Mutating a nanobody against CutA

An asparagine on a helix, flanked by lysines on one side and an aspartate on the other, marks this site on the divalent cation tolerance protein CutA from Maribacter. The binder is a nanobody, numbered sequentially along its chain. Every structure and every effect on binding below comes from computation, not experiment.

Target: MILAHIIAKDRKQALKIINLLMDQKLLLQAVVSEKTVYEKKNAQGQLVSSKQTLIIGKTKALLFKTINDVLKTNFKTNMPMLYSVPIVYMDEELASLIRENTAKV

Starting nanobody: QVQLVESGGGVVQTGDSLMLSCTVSGHISDDYIVGWFRQTPRKQREFVAAIFWDDGDTIYGNSVKGRFTVSRDNAKNMVYLRMNSLKPEDTAVYFCAVRRLDSSSGVYSPAGYYWGQGTQVTVSS

The predicted pose of the binder on its target:
Amino acid sequence: MILAHIIAKDRKQALKIINLLMDQKLLLQAVVSEKTVYEKKNAQGQLVSSKQTLIIGKTKALLFKTINDVLKTNFKTNMPMLYSVPIVYMDEELASLIRENTAKV
Amino acid sequence: QVQLVESGGGVVQTGDSLMLSCTVSGHISDDYIVGWFRQTPRKQREFVAAIFWDDGDTIYGNSVKGRFTVSRDNAKNMVYLRMNSLKPEDTAVYFCAVRRLDSSSGVYSPAGYYWGQGTQVTVSS
């Protein structure tokens, strides 16, 4: 079991990502944090910040590759950032909900 | 209330093209997504493609990307699915569907979609 973390450019892209993934049963649910401050250094070493939209979805680890492929195919020019966080422990009821409501591998 | 009528289904051969149409009666507001799903008797309903009504952007299921194109005619309240390079595994009942975008929950709900009656597509080898 994993959390899929997806950083979208804005709320509009985040809604497209959520609908794309959930219509294909690739996420159980998603938490959305809008206007998340994202900071990095540019080539000159200056901090550059932007506001982006963070999506956190619950799913199976084996679906990560499919999520990545679907996002690459649908967002070639504006691919969102994607990575996973392992869930070490979880309630068995939630684990069953994920297995029942996400695509079989 | 929104009502949906699909048309354009039929029997075709492997490699053929086919275009499905969906007439959407009622007003489609900018906060709607209109899409296509398909179902075979032994499988759950599968997402095919959708179009976002506000900006006309499109999303596609993994199994049909590159072969199928969804489009719309706003003036006629119609949505189209152009299916190219058809394969026997594309044989299914194709449903047009509409729902509101729901940004607050992100949870699938069968009650969130209004469904058409479906149109049969059969691809012979």
């Amino acid at each position: 079991m994993i959390l899929a973390h997806i950083i979208a450019k804005d709320r509009k892209q985040a809604l497209k990502i959520i609908n794309l993934l959930m219509d294909q049963k690739l996420l159980l649910q998603a938490v959305v944090s809008e206007k998340t401050v994202y900071e990095k250094k540019n080539a000159q070493g200056q901090l550059v910040s932007s506001k982006q939209t963070l999506i956190i979805g619950k799913t199976k680890a084996l679906l990560f590759k499919t999520i990545n492929d679907v996002l690459k195919t649908n967002f070639k020019t504006n691919m969102p950032m994607l990575y996973s966080v392992p869930i070490v422990y979880m309630d068995e009821e939630l684990a069953s909900l994920i297995r029942e409501n996400t695509a079989k591998v | 209330q929104v009502q949906l009528v699909e048309s354009g289904g039929g029997v075709v051969q492997t490699g053929d093209s086919l275009m499905l149409s969906c007439t959407v009666s009622g007003h489609i507001s900018d906060d709607y997504i209109v899409g296509w799903f398909r179902q075979t008797p032994r499988k759950q309903r599968e997402f095919v493609a959708a179009i976002f009504w506000d900006d006309g952007d499109t999303i596609y299921g993994n199994s049909v990307k590159g072969r199928f194109t969804v489009s719309r005619d706003n003036a006629k309240n119609m949505v189209y699915l152009r299916m190219n390079s058809l394969k026997p595994e594309d044989t299914a009942v194709y449903f047009c569907a509409v729902r509101r975008l729901d940004s607050s929950s992100g949870v699938y709900s069968p009650a969130g979609y209004y469904w058409g009656q479906g149109t049969q597509v059969t691809v012979s080898s």

In the starting model, the nanobody's CDR2 aspartates pair with target Lys12 and Lys16, while Arg99 of CDR3 reaches target Asn19 and Asp23. Mutations are always in the nanobody. Each mutant is compared with the baseline, the best design up to that point.

What does Ser104→Gly do at a CDR3 position with no steady target contact?

Prediction: It is strongly deleterious, and the mutant has no reliable docked position. Glycine may loosen the loop, but the contacts offer no explanation.

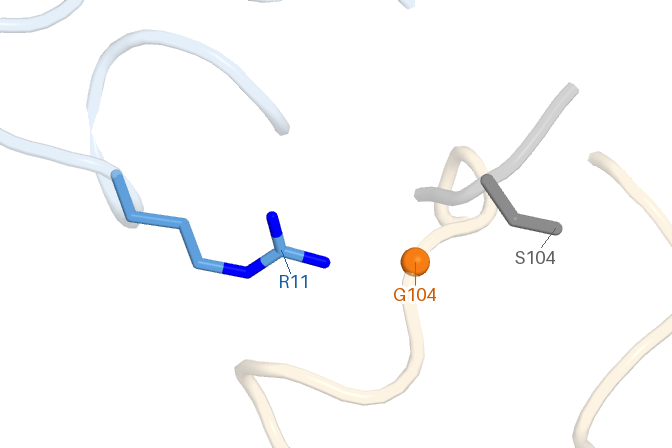
Ser104→Gly near target Arg11, with the old side chain gray, the new one orange and target residues blue. Only one of the repeated predictions is pictured each time, with dashes for its possible hydrogen bonds; a bond that most other predictions lack is treated as absent in the text.

How does Gly106→Thr fare, where the CDR3 glycine only grazes target Ala30?

Prediction: The mutant underperforms badly in silico and cannot be placed with confidence. A branched side chain may not suit this loop's present shape.

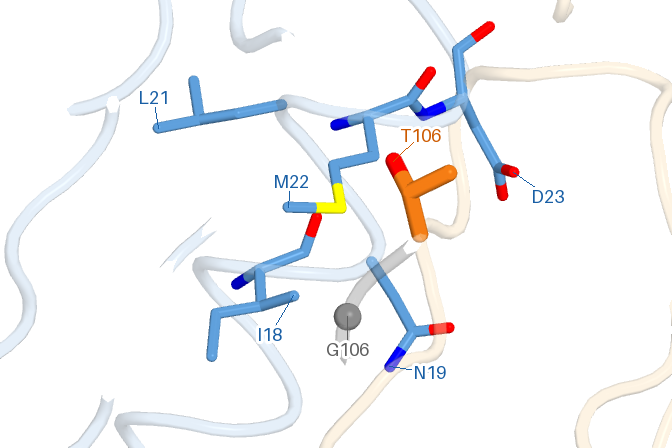
Gly106→Thr overlaid on the baseline pose, near target Ile18, Asn19 and Met22.

What if the two are combined as Ser104→Gly + Gly106→Thr, replacing residues that hardly meet the target?

Prediction: The pair is highly unfavorable, with no trustworthy pose. Neither mutation compensates for the other.

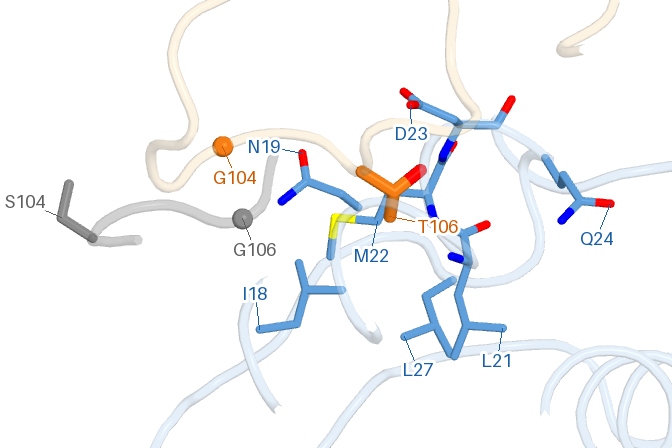
Ser104→Gly + Gly106→Thr overlaid on the baseline pose, near target Ile18, Met22 and Asp23.

What follows from Ser105→Gly, at the neighboring serine, which also lacks a steady contact?

Prediction: The modelled interface deteriorates sharply and its placement becomes uncertain. As at position 104, the serine may matter to the loop's own shape.

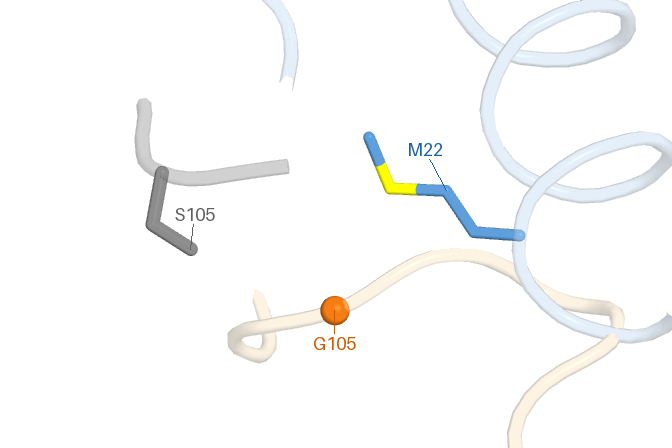
Ser105→Gly overlaid on the baseline pose, near target Met22.

What does Gly106→Phe do, putting a ring where glycine brushes target Ala30?

Prediction: It is strongly deleterious, leaving no dependable pose. With threonine, this suggests that the starting loop accommodates added bulk here poorly.

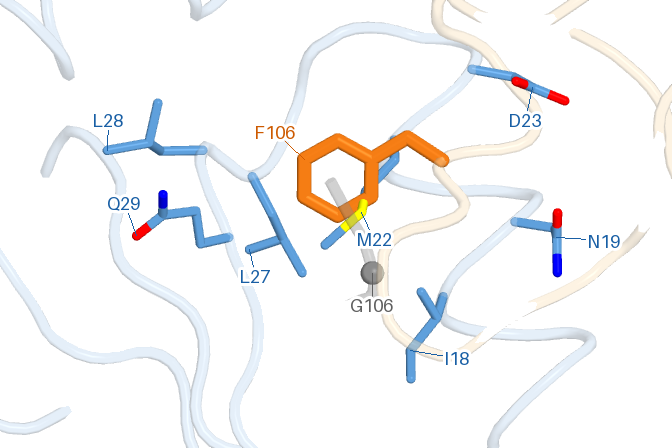
Gly106→Phe overlaid on the baseline pose, near target Met22, Leu28 and Gln29.

How does Gly106→Thr + Ala111→Leu compare, given that Ala111 in CDR3 has no lasting contact?

Prediction: This mutant underperforms by a wide margin and does not dock convincingly. Threonine alone does the same, so leucine's own effect is unknown.

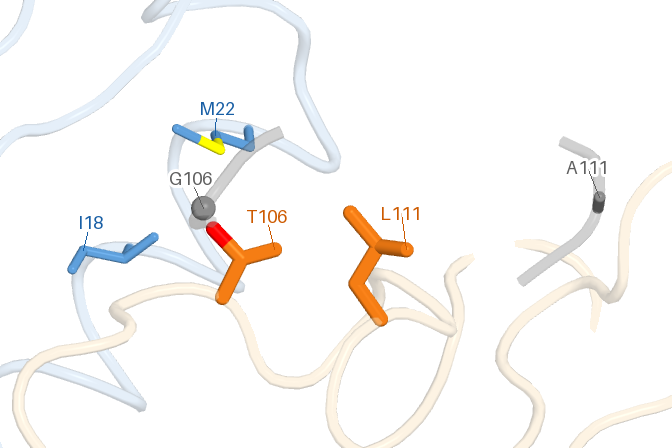
Gly106→Thr + Ala111→Leu near target Ile18 and Met22.

What about Ser105→Gly + Gly106→Thr, which moves the glycine one place back in this lightly engaged stretch?

Prediction: The shift is computed to be very unfavorable, again without a reliable pose. A neighboring glycine evidently does not make threonine acceptable.

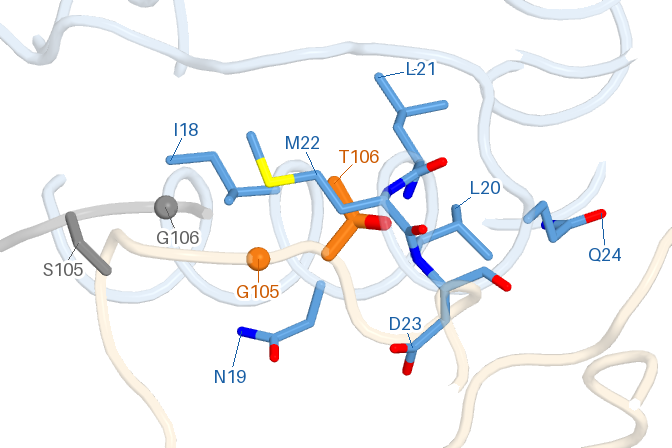
Ser105→Gly + Gly106→Thr overlaid on the baseline pose, near target Ile18, Asn19 and Met22.

What does Ile33→Lys do in CDR1, where isoleucine rests against target Asn19?

Prediction: It is beneficial and becomes the baseline. Lys33 still packs against Asn19, but also hydrogen-bonds to it and forms a salt bridge with target Asp23, while nanobody Arg99 gives up both of those bonds. Lysine probably suits this polar patch because its carbon chain preserves the packing and its charged tip serves the amide and the carboxylate together.

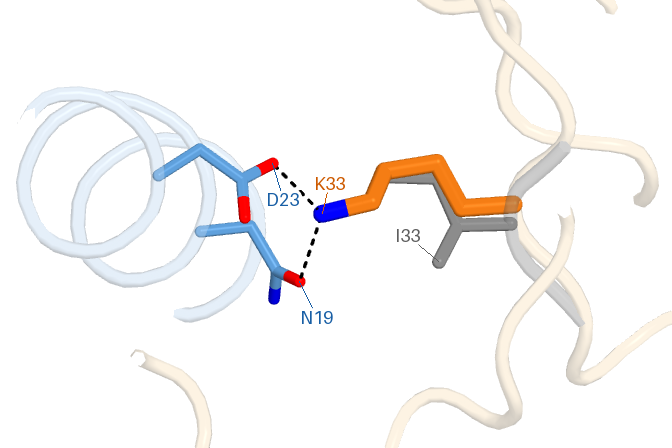
Ile33→Lys with target Asn19 and Asp23.

With Lys33 in place, how does Gly106→Thr behave, the glycine now having no steady contact?

Prediction: It is strongly deleterious here too, with no credible pose. The CDR1 change apparently does not relieve the difficulty in CDR3.

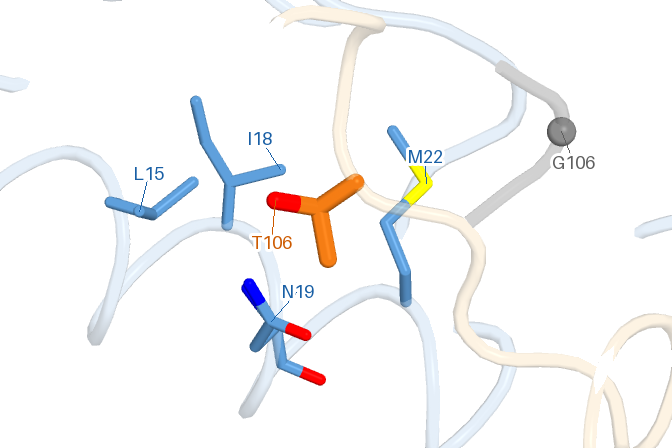
Gly106→Thr overlaid on the baseline pose, near target Leu15, Ile18 and Met22.

What comes of Pro110→Gly, at a CDR3 proline that stays clear of the target?

Prediction: The mutation is neutral, and the baseline stands. Glycine makes no steady contact either, so the proline's rigidity seems dispensable.

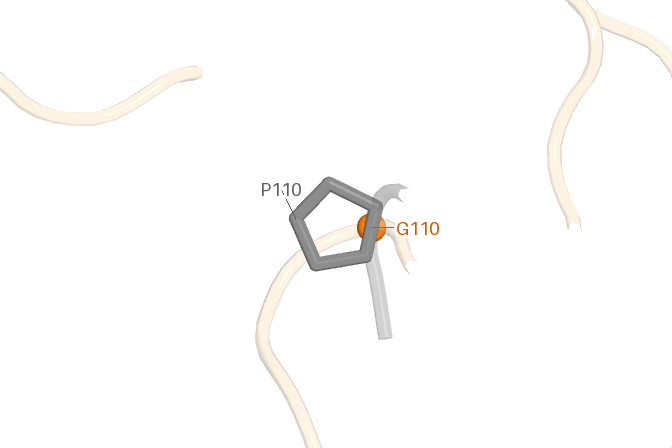
Pro110→Gly, with no target residue close enough to draw.

What is the effect of Asp55→Asn + Tyr108→Phe? Asp55 in CDR2 forms salt bridges with target Lys12 and Lys16, and Tyr108 in CDR3 lies against target Met22.

Prediction: The modelled interface deteriorates. Phe108 keeps the Met22 contact, but Asn55 only hydrogen-bonds to Lys16, with nanobody Asp54 picking up a salt bridge there. Framework Asn62 also loses its backbone hydrogen bond with target Gln24. The missing charge is a plausible cause, though neither mutation is tested alone.

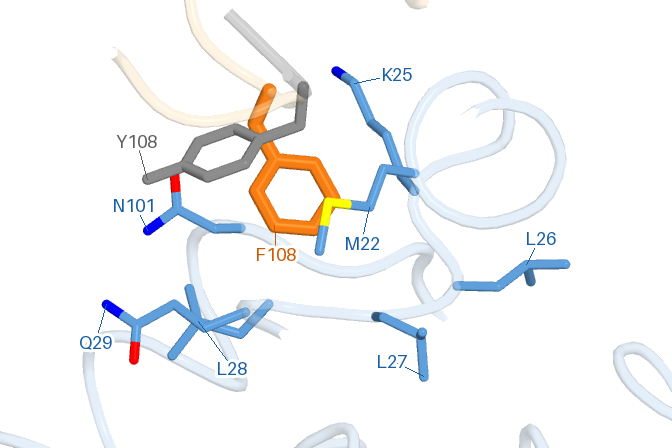
Tyr108→Phe near target Met22, Leu28 and Gln29.

How does Phe52→Trp + Asp54→Leu fare in CDR2, where Phe52 packs against target Lys16 and Asp54 pairs with target Lys12?

Prediction: The mutant falls far short in silico and has no settled pose. A larger ring could crowd the helix, and leucine cannot balance a lysine's charge; either might be responsible.

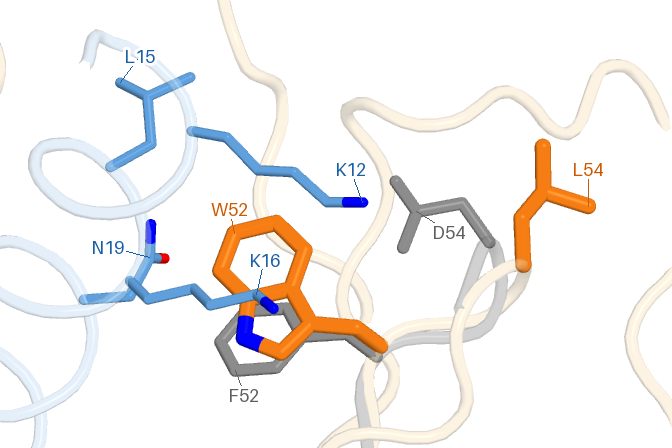
Phe52→Trp + Asp54→Leu near target Lys12, Lys16 and Asn19.

What does Leu101→Gly + Tyr108→Asn do in CDR3? Leu101 skims target Leu15 and Asn19, while Tyr108 leans on target Met22.

Prediction: The pair is strongly deleterious, and docking is unreliable. Both mutations remove nonpolar surface, which may be needed to cover the helix or support the loop.

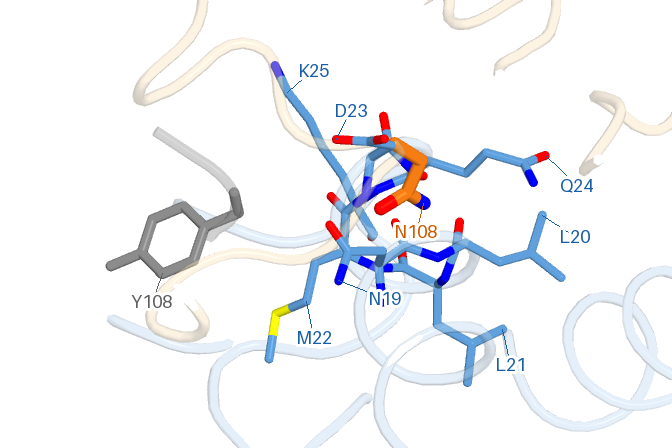
Tyr108→Asn overlaid on the baseline pose, near target Asn19, Met22 and Asp23.

What about Phe52→Glu + Asp55→Trp, which exchanges the positions of ring and acid? The original residues both touch target Lys16, and Asp55 also engages Lys12.

Prediction: The exchange is highly unfavorable, with no convincing pose. Net charge is unchanged, suggesting that where the acid and ring sit matters.

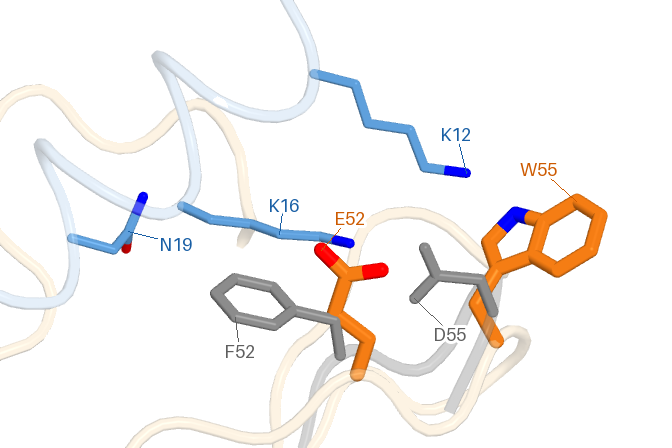
Phe52→Glu + Asp55→Trp overlaid on the baseline pose, near target Lys12, Lys16 and Asn19.

How does Phe52→Tyr + Val107→Asn compare? Phe52 lies along target Lys16, and Val107 in CDR3 has no steady contact in this baseline.

Prediction: The mutant underperforms heavily. Tyr52 keeps the packing and hydrogen-bonds to the Lys16 backbone, Asn107 grazes target Ala30 and Val31, and nanobody Leu101 settles against Asn19. These contacts do not explain the loss, but they show that an added hydrogen bond guarantees nothing.

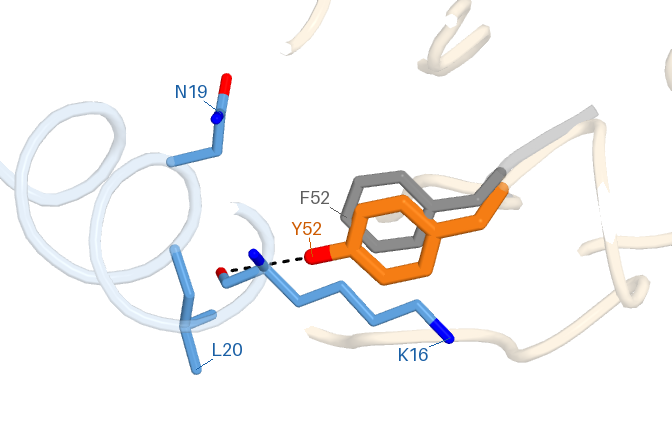
Phe52→Tyr with target Lys16, Asn19 and Leu20.

What does Asp31→Asn do at a CDR1 position with no steady contact?

Prediction: It is neutral and is not kept. Asn31 also stays off the target, so this charge probably contributes little.

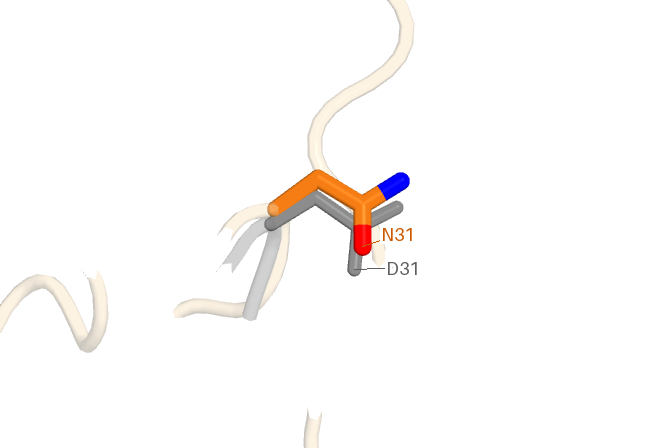
Asp31→Asn, with no target residue close enough to draw.

What results from Gly106→Thr + Pro110→Tyr, when neither original residue holds a contact in the baseline?

Prediction: The modelled interface improves, and both mutations join Lys33 in the baseline. Thr106 makes a backbone-to-backbone hydrogen bond with target Val32, while Tyr110 only brushes Met22. Nanobody Tyr108 moves from Met22 to Leu15, Ser103 gains a backbone hydrogen bond with target Arg11, and Arg99 recovers its hydrogen bond to Asn19. Since threonine alone is deleterious, replacing the proline with tyrosine probably lets CDR3 rearrange against the target's strand.

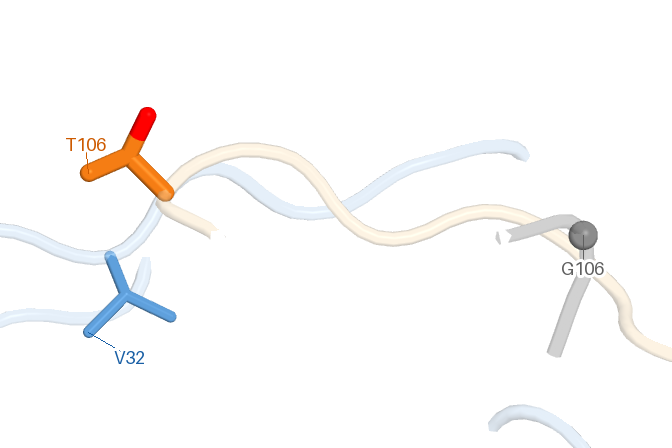
Gly106→Thr at target Val32, with the previous binder overlaid on the new pose.

What does Lys33→Gly do, given the lysine's bonds to target Asn19 and Asp23?

Prediction: It is strongly deleterious. Gly33 makes no steady contact, Asn62 loses its bond to target Gln24, and nanobody Tyr113 stops packing against Asp23. Arg99 resumes its salt bridge with Asp23, but that appears a poor substitute for a side chain that both covers and bonds to this patch.

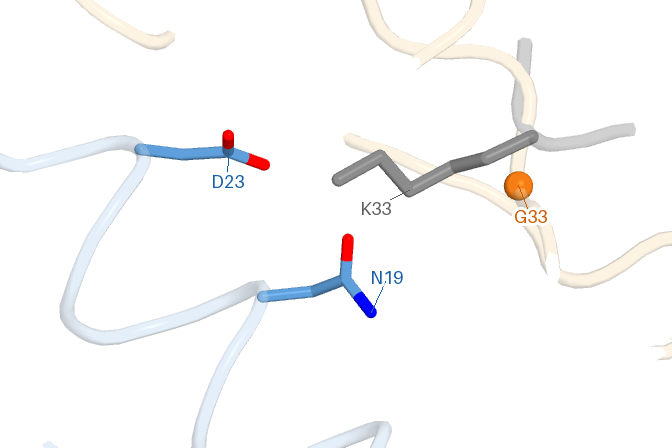
Lys33→Gly with target Asn19 and Asp23.

How does Thr106→Gly fare with Tyr110 present, where threonine's backbone bonds to target Val32?

Prediction: The reversion is unfavorable, so Thr106 stays. Glycine keeps the Val32 bond, and framework Lys65 gains a hydrogen bond to the backbone of target Thr73, but the Arg99 bond to Asn19 and the Ser103 bond to Arg11 disappear. Threonine thus seems to help by steadying the rearranged loop, a benefit seen only alongside Tyr110.

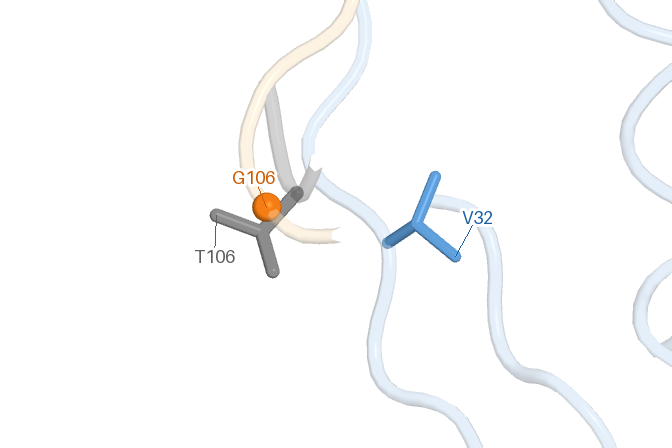
Thr106→Gly at target Val32.

The best design carries Ile33→Lys + Gly106→Thr + Pro110→Tyr. It far outperforms the starting nanobody in silico, and its modelled interface is moderately confident.

Final nanobody: QVQLVESGGGVVQTGDSLMLSCTVSGHISDDYKVGWFRQTPRKQREFVAAIFWDDGDTIYGNSVKGRFTVSRDNAKNMVYLRMNSLKPEDTAVYFCAVRRLDSSSTVYSYAGYYWGQGTQVTVSS

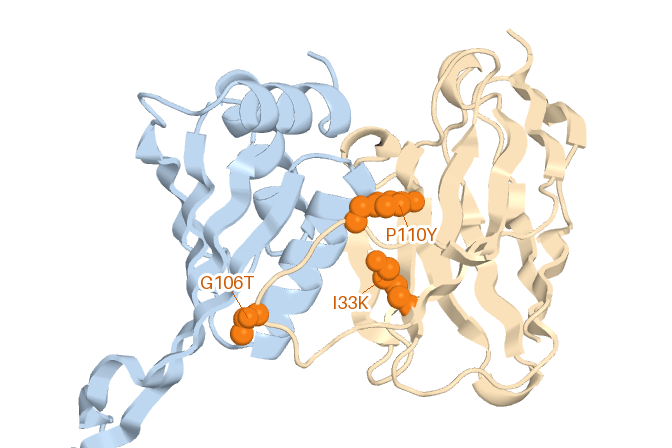
The final complex, with the target pale blue, the binder pale orange and the changed side chains as orange spheres.

The predictions favor a long, positively charged side chain at nanobody position 33 to meet target Asn19 and Asp23, supported by Arg99 and Tyr113. Facing target Lys12 and Lys16, they favor keeping Asp55, Asp57 and Phe52, though the mutations tried in CDR2 all come in pairs. Framework Phe37 and Phe47 pack around target Asp23 and Gln24.

In CDR3, the models favor Thr106 together with Tyr110, which leaves the loop's backbone bonded to target Ala30 and Val32 and the ring of Tyr108 against Leu15, Ile18 and Val32. They argue against glycine at 33, against trading away the CDR2 acids beside the lysines, and against enlarging position 106 while Pro110 remains. In the starting loop they also disfavor glycine at 104 or 105, even though neither serine holds a steady contact with the target.